Researcher: The target is a thiol-disulfide oxidoreductase from Bdellovibrionales.

Target sequence: MEKPKSTSHSGITVYYDGLCQLCSREIAHYRKLEGAENIAFVDITSSGFDANTEGLDPHKIHKSLHVRDSEGQIFTGVEAFIVIWTQLRSLKKIVPFVSFAPVKKTLEAGYFLFAKIRPLLPRKKCSDSPYCKT

Starting binder sequence: QQEEEEKEELQLALIIAIITFFVLRKIATAAVDIAKKNGNHELAKEIKKTMKEASEIILETIKEIKKKLKKQ

The two are predicted to dock like this:
Amino acid sequence: MEKPKSTSHSGITVYYDGLCQLCSREIAHYRKLEGAENIAFVDITSSGFDANTEGLDPHKIHKSLHVRDSEGQIFTGVEAFIVIWTQLRSLKKIVPFVSFAPVKKTLEAGYFLFAKIRPLLPRKKCSDSPYCKT
Amino acid sequence: QQEEEEKEELQLALIIAIITFFVLRKIATAAVDIAKKNGNHELAKEIKKTMKEASEIILETIKEIKKKLKKQ
Repeated sequence: MEKPKSTSHSGITVYYDGLCQLCSREIAHYRKLEGAENIAFVDITSSGFDANTEGLDPHKIHKSLHVRDSEGQIFTGVEAFIVIWTQLRSLKKIVPFVSFAPVKKTLEAGYFLFAKIRPLLPRKKCSDSPYCKT
Repeated sequence: QQEEEEKEELQLALIIAIITFFVLRKIATAAVDIAKKNGNHELAKEIKKTMKEASEIILETIKEIKKKLKKQ
């Protein structure tokens, strides 16, 4: 099986749902922070996106945040956020605390519930793009 | 010194876990109501089930933190 040959740069890749308004606002905030230049943000709802080509499960990519680190390893959920925060200077400070096992367990449970609620969150309309296909 | 820092982290974690428990239940209850009003009863049922599962994990985490604080 062929692994992603990955990165010609030392950054990480964040796969996010661009039609989710909450998710998009969070990503827009991250883009403004110091350290974001090391992050490639990939909108999984774009017409050019193909999960299989990226080495991702097409069924799972829509259920949770996915992040690929510089070594090609995929993280989801709370682990994915921790990888992002480690790259962002202002947010890196919270990483030791959120990685503390009781806090991390709580966040994981919360994210699990959030993932089920996400279909009710406001979404941008696909009619804003002639190539919007899912 | 090390033990005192761990105790402070455990106390903060306990507060966060308790707040998260109540906030998540309130949000999930509202989401169940919205899903039902939208006619999506399968989603409402799934959210309710997941709320119970997440609540159980958080309550167990609270119990574990309390045990560790009691031993200190």

Modeller: Nothing here comes from an assay; all structures and effects on binding are computed predictions.

Researcher: The first binder swap is p.Glu53Tyr, in helix 2, where the glutamate only grazes target Phe112. Does it weaken predicted binding?

Modeller: No, binding looks unaffected. The tyrosine rests against Phe112, a reasonable aromatic pairing, but the fuller contact brings no clear benefit. The starting design remains the parent, the best so far and the basis for the next variant.

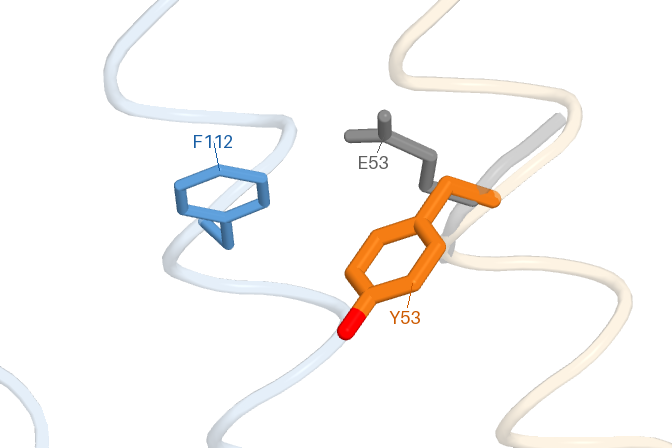
Binder swap p.Glu53Tyr beside target Phe112, with the old side chain gray, the new one orange and target residues blue. The close-ups each come from a single predicted structure, whose polar contacts are dashed; only those that persist from model to model count as bonds in the text.

Researcher: At the same position near target Phe112, pick the word for p.Glu53Val's predicted binding: stronger or weaker?

Modeller: Neither; about equal, so the parent stays. Valine also meets Phe112. With an acid, a ring and a small branched side chain faring alike, this position seems permissive.

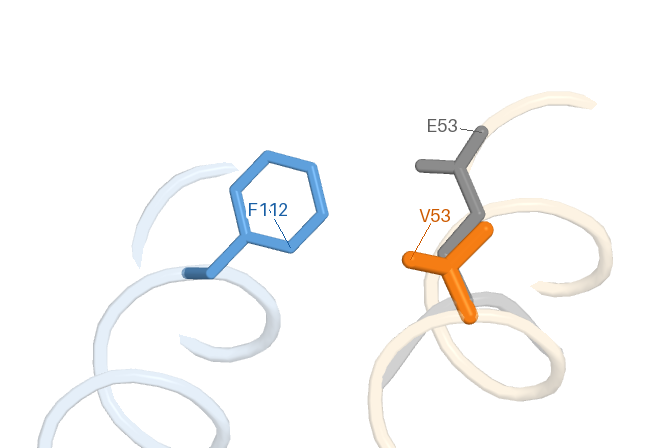
Binder swap p.Glu53Val beside target Phe112.

Researcher: Next come p.Glu9Pro, p.Leu24Glu, p.Ala35Gln and p.Ile65Val together. On the target, the old residues touch Phe100, Gly110 and Leu113, Leu120, and Pro102, respectively. Is this variant expected to engage more strongly?

Modeller: No, far less strongly, and it has no dependable docked position. Proline may disrupt helix 1, and glutamate brings charge to a nonpolar contact, but neither can be singled out.

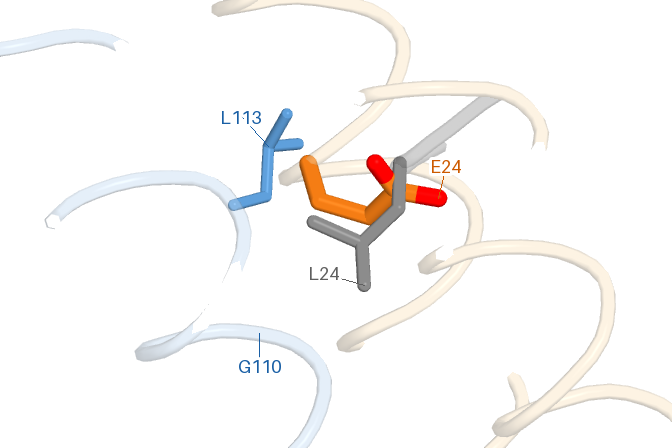
Binder swap p.Leu24Glu with target Gly110 and Leu113.

Researcher: Binder Ile47, in helix 2, lies against target Lys116 and Ile117. Label p.Ile47Ser as a predicted gain, loss or neutral.

Modeller: A large loss, with the binder's placement left uncertain. Small, polar serine probably cannot cover Ile117 and the hydrocarbon part of Lys116 as isoleucine does.

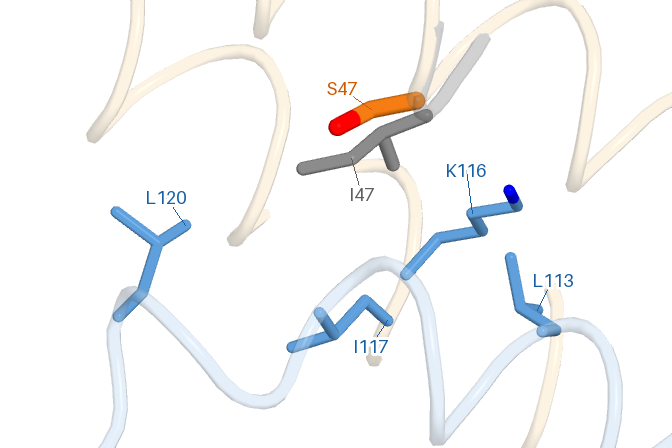
Binder swap p.Ile47Ser, laid onto the parent's pose, with target Leu113, Lys116, Ile117 and Leu120.

Researcher: Does p.Ile47Leu, at that same contact with target Lys116 and Ile117, weaken modelled binding?

Modeller: Yes, it does, severely, and no reliable complex emerges. Leucine matches isoleucine in size and greasiness but branches farther from the backbone, so shape seems to matter here too. Ile47 stays.

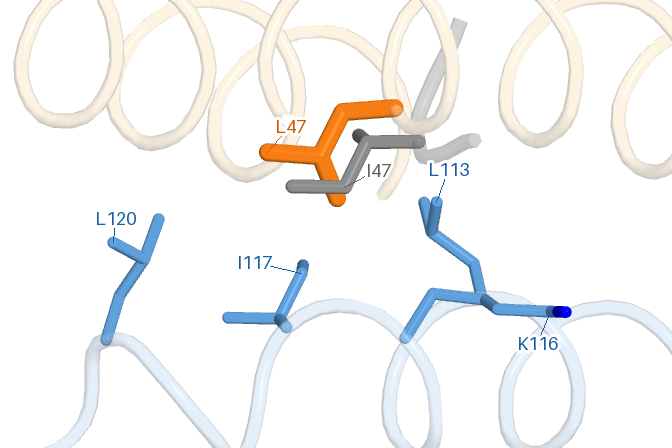
Binder swap p.Ile47Leu with target Leu113, Lys116, Ile117 and Leu120.

Researcher: Binder Ala28, in helix 1, sits against target Leu113. Is predicted binding stronger or weaker with p.Ala28Leu?

Modeller: Much weaker, with no trustworthy arrangement of the two chains. Alanine's methyl group already reaches the target, so a leucine may hold the helices apart.

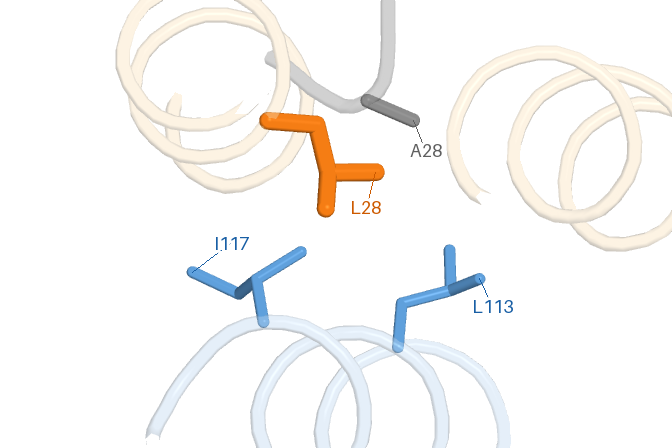
Binder swap p.Ala28Leu with target Leu113 and Ile117.

Researcher: Binder Glu46, in helix 2, brushes target Lys116. Will p.Glu46Arg let the binder engage more strongly in the prediction?

Modeller: No, far less strongly, and the docking becomes unclear. A positive charge replaces a negative one beside a lysine, so repulsion is plausible even though the original contact is light.

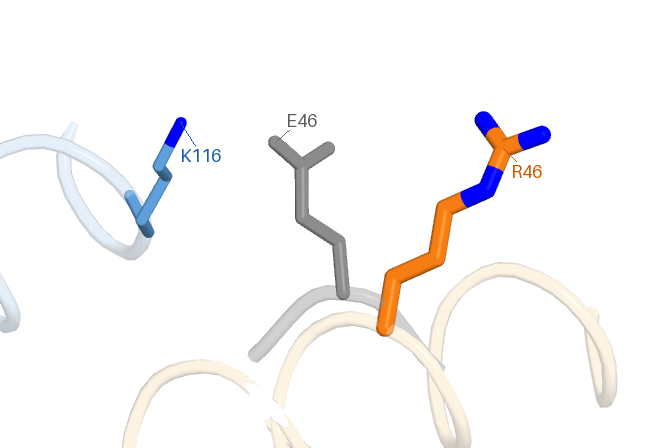
Binder swap p.Glu46Arg, laid onto the parent's pose, with target Lys116.

Researcher: Now take p.Leu10Phe, p.Ala17Leu, p.Ile34Leu and p.Ala54Met. Binder Leu10 meets target Phe100, Ala17 skims target Thr106, Ile34 meets target Leu120, and Ala54 meets target Ala109. Predicted gain, loss or neutral?

Modeller: A heavy loss, without a credible binding geometry. All the replacements are hydrophobic, but most add bulk, which may crowd a close fit. Their separate effects are unknown.

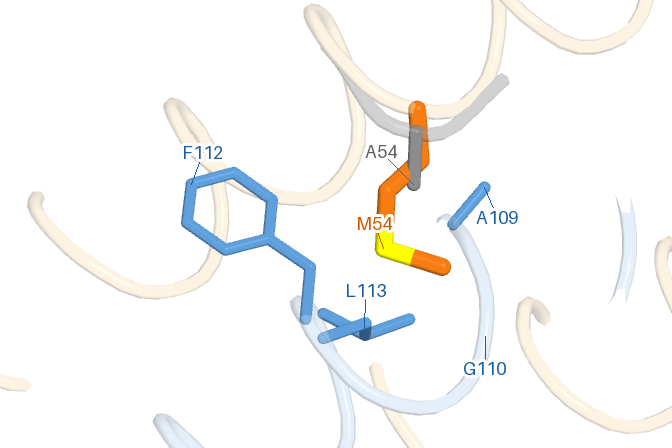
Binder swap p.Ala54Met, laid onto the parent's pose, with target Ala109, Gly110, Phe112 and Leu113.

Researcher: Binder Asn38, at the end of helix 1, is in faint contact with target Leu120. Does p.Asn38Ile weaken predicted binding?

Modeller: No, it looks unchanged, and the starting design is still the parent. Isoleucine makes equally faint contact with Leu120, so this position is probably too peripheral for hydrophobicity to help.

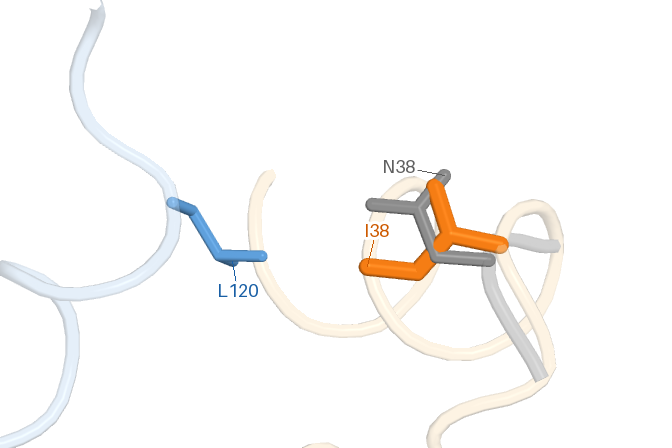
Binder swap p.Asn38Ile near target Leu120.

Researcher: One turn back, binder Ala35 rests on that same target Leu120. Stronger or weaker, as modelled, for p.Ala35Val?

Modeller: Weaker by a wide margin, and the binder finds no convincing seat. Valine's extra methyl groups may not fit, and its branching next to the backbone suits a helix less well than alanine does.

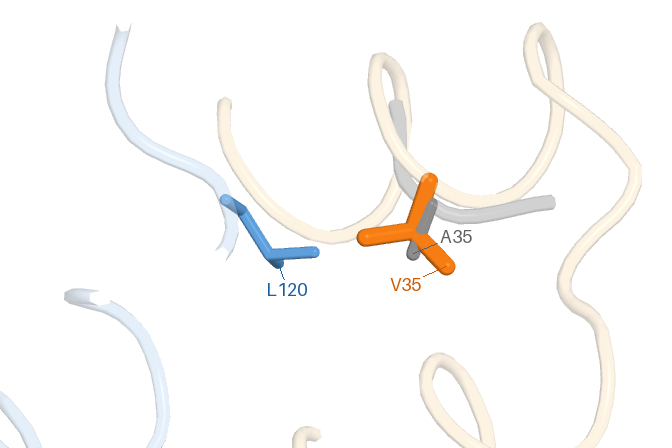
Binder swap p.Ala35Val with target Leu120.

Researcher: This variant combines p.Ala17Gly, p.Ala31Ile, p.Leu43Glu and p.Glu46Arg. Binder Ala31 and Leu43 contact target Ile117 and Leu120, while binder Ala17 and Glu46 lightly touch target Thr106 and Lys116. Is stronger engagement predicted?

Modeller: No, much weaker, with the complex unresolved. Since p.Glu46Arg does comparable damage alone, this says little about the other swaps.

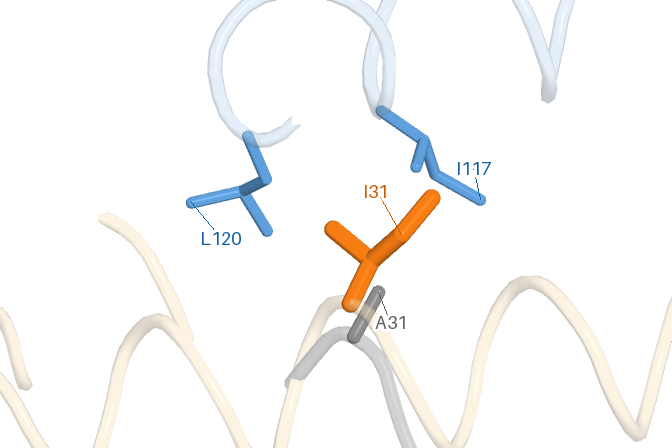
Binder swap p.Ala31Ile, laid onto the parent's pose, with target Ile117 and Leu120.

Researcher: Consider p.Glu9His, p.Ile16Lys, p.Ile34His and p.Leu43Ile. Binder Glu9 touches target Phe100, binder Ile16 touches target Phe97, and the other two flank target Leu120. How would you label the prediction: gain, loss or neutral?

Modeller: Loss, and a steep one, with no well-defined pose. Lysine and histidine at positions 16 and 34 make nonpolar contacts more polar, which could contribute, though no swap is isolated.

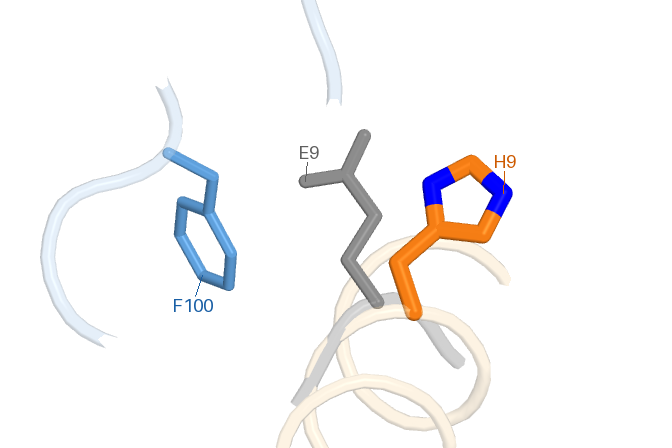
Binder swap p.Glu9His, laid onto the parent's pose, with target Phe100.

Researcher: Binder Leu43, early in helix 2, leans on target Leu120. Does p.Leu43Tyr weaken predicted binding?

Modeller: No, it strengthens it, and this variant becomes the parent. Tyrosine keeps the Leu120 contact and hydrogen-bonds to the backbone of target Lys116. A ring that covers nonpolar surface while delivering a hydroxyl likely explains the gain. It comes despite binder Ala35 losing touch with Leu120, and binder Ile47 with Lys116.

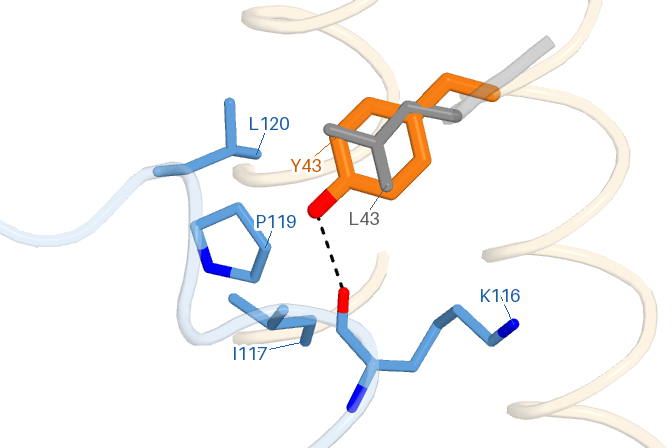
Binder swap p.Leu43Tyr with target Lys116, Ile117, Pro119 and Leu120.

Researcher: In this parent, binder Ala31 in helix 1 contacts target Ile117. Which word fits p.Ala31Trp's predicted binding, stronger or weaker?

Modeller: Weaker, drastically, and the binder cannot be placed with confidence. Tryptophan's rigid double ring probably needs more room than there is beside Ile117.

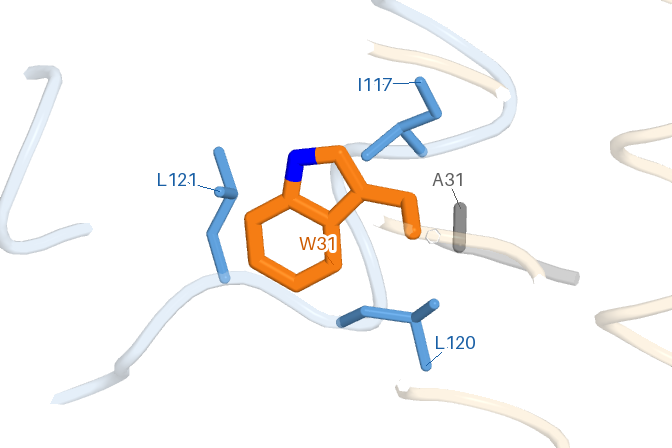
Binder swap p.Ala31Trp with target Ile117, Leu120 and Leu121.

Researcher: Next are p.Glu9Gln, p.Leu10Met, p.Ile47His and p.Ala54Pro. The first two positions touch target Phe100, Ile47 touches target Ile117, and Ala54 touches target Ala109. Should the binder engage more strongly, by the prediction?

Modeller: No, far less strongly, and no reliable pose remains. Proline in the middle of helix 2 is a suspect, as is replacing the sensitive Ile47, but their effects cannot be separated.

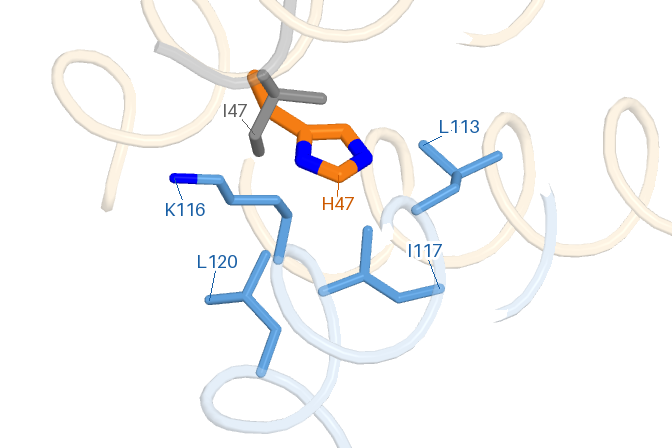
Binder swap p.Ile47His with target Leu113, Lys116, Ile117 and Leu120.

Researcher: Binder Ala13, in helix 1, nestles against target Phe100. Is p.Ala13Ser a modelled gain, loss or neutral?

Modeller: Neutral, so the parent keeps alanine. Serine makes only glancing contacts with target Phe97, Phe100, Pro102 and Val103. It is probably small enough to fit, with little for its hydroxyl to gain among nonpolar neighbors.

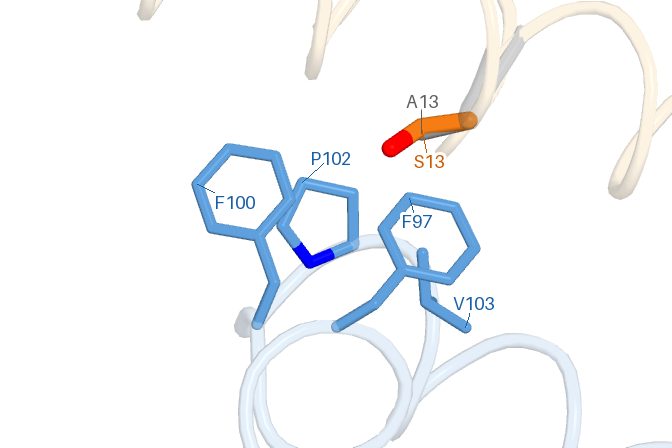
Binder swap p.Ala13Ser with target Phe97, Phe100, Pro102 and Val103.

Researcher: Now p.Glu9Arg, p.Leu12Tyr, p.Ala31Glu and p.Tyr43Ser. The first three positions contact target Phe100, Phe97 and Ile117, respectively, and binder Tyr43 holds target Leu120 and the Lys116 backbone. Does this set weaken predicted binding?

Modeller: Yes, it does, so the parent is unchanged. The new residues keep those side-chain partners, and binder Tyr12 adds target Val103. Target Leu120 gains binder Ile47 but loses binder Ile34. Ser43 lacks the backbone hydrogen bond, and Glu31 sets a charge against Ile117. Either could be costly, though the swaps come as a group.

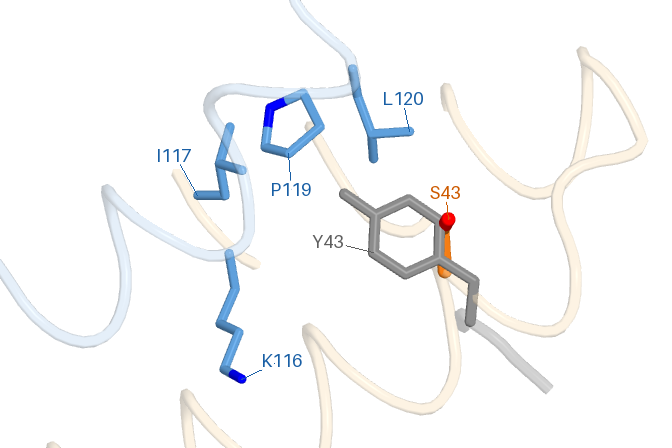
Binder swap p.Tyr43Ser with target Lys116, Ile117, Pro119 and Leu120.

Researcher: Take p.Glu9Met, p.Leu24Ile, p.Glu53Gln and p.Thr61Ile. Binder Glu9 meets target Phe100, Leu24 meets target Gly110 and Leu113, Glu53 grazes target Phe112, and Thr61 meets target Pro102. Is predicted binding stronger or weaker?

Modeller: Stronger, and all four swaps are carried forward. Binder Met9 spans target Phe97 and Phe100, and binder Ile61 reaches target Pro102, Lys105 and Thr106. Binder Gln53 settles against Phe112, while Ile24 retains only Leu113. Target Lys105 loses its contact with binder Ile57 and its salt bridge with binder Glu64. Wider nonpolar coverage at positions 9 and 61 may outweigh those losses, but no single swap can take the credit.

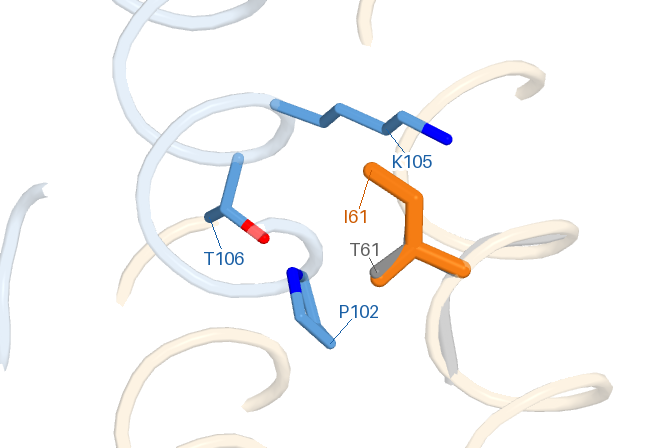
Binder swap p.Thr61Ile with target Pro102, Lys105 and Thr106.

Researcher: Which design is best overall?

Modeller: That last variant, which carries p.Glu9Met, p.Leu24Ile, p.Leu43Tyr, p.Glu53Gln and p.Thr61Ile. It is predicted to bind far better than the starting design, and its modelled interface is confident.

Final binder sequence: QQEEEEKEMLQLALIIAIITFFVIRKIATAAVDIAKKNGNHEYAKEIKKTMKQASEIILEIIKEIKKKLKKQ

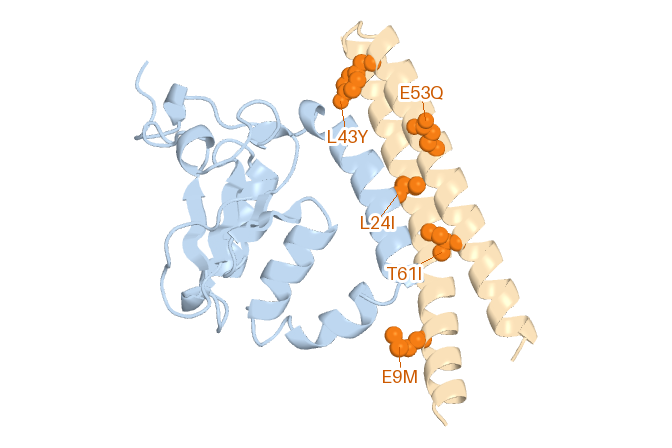
The whole final complex, with the target pale blue, the binder pale orange and side chains that differ from the start as orange spheres.

Researcher: What does this target want from a binder?

Modeller: The predictions favor two helices fitted closely to a mostly nonpolar, helical surface. In binder helix 1, Met9, Leu10, Leu12, Ala13 and Ile16 cover target Phe97 and Phe100. Binder Thr20 meets target Thr106, and binder Ile24, Ala28, Ala31 and Ile34 follow target Leu113, Ile117 and Leu120.

In binder helix 2, the clearest preferences are Tyr43, which bonds to the target's Lys116 backbone and covers its Pro119 and Leu120, and isoleucine at 47, against target Ile117. An acid suits binder position 46, where glutamate forms a salt bridge with Lys116 in the final model. Binder Thr50 meets target Phe112, Leu113 and Lys116. Beyond it, nonpolar binder Ala54, Ile57 and Ile58 surround target Ala109, and binder Ile61 and Ile65 cover target Pro102.

Binder positions 38 and 53 tolerate the changes tried, and 13 accepts serine. The predictions argue against added bulk at alanines 28, 31 and 35, a positive charge at 46, and even leucine at 47. Helical prolines and new charges on nonpolar contacts also look unfavorable, though that evidence comes only from combined swaps.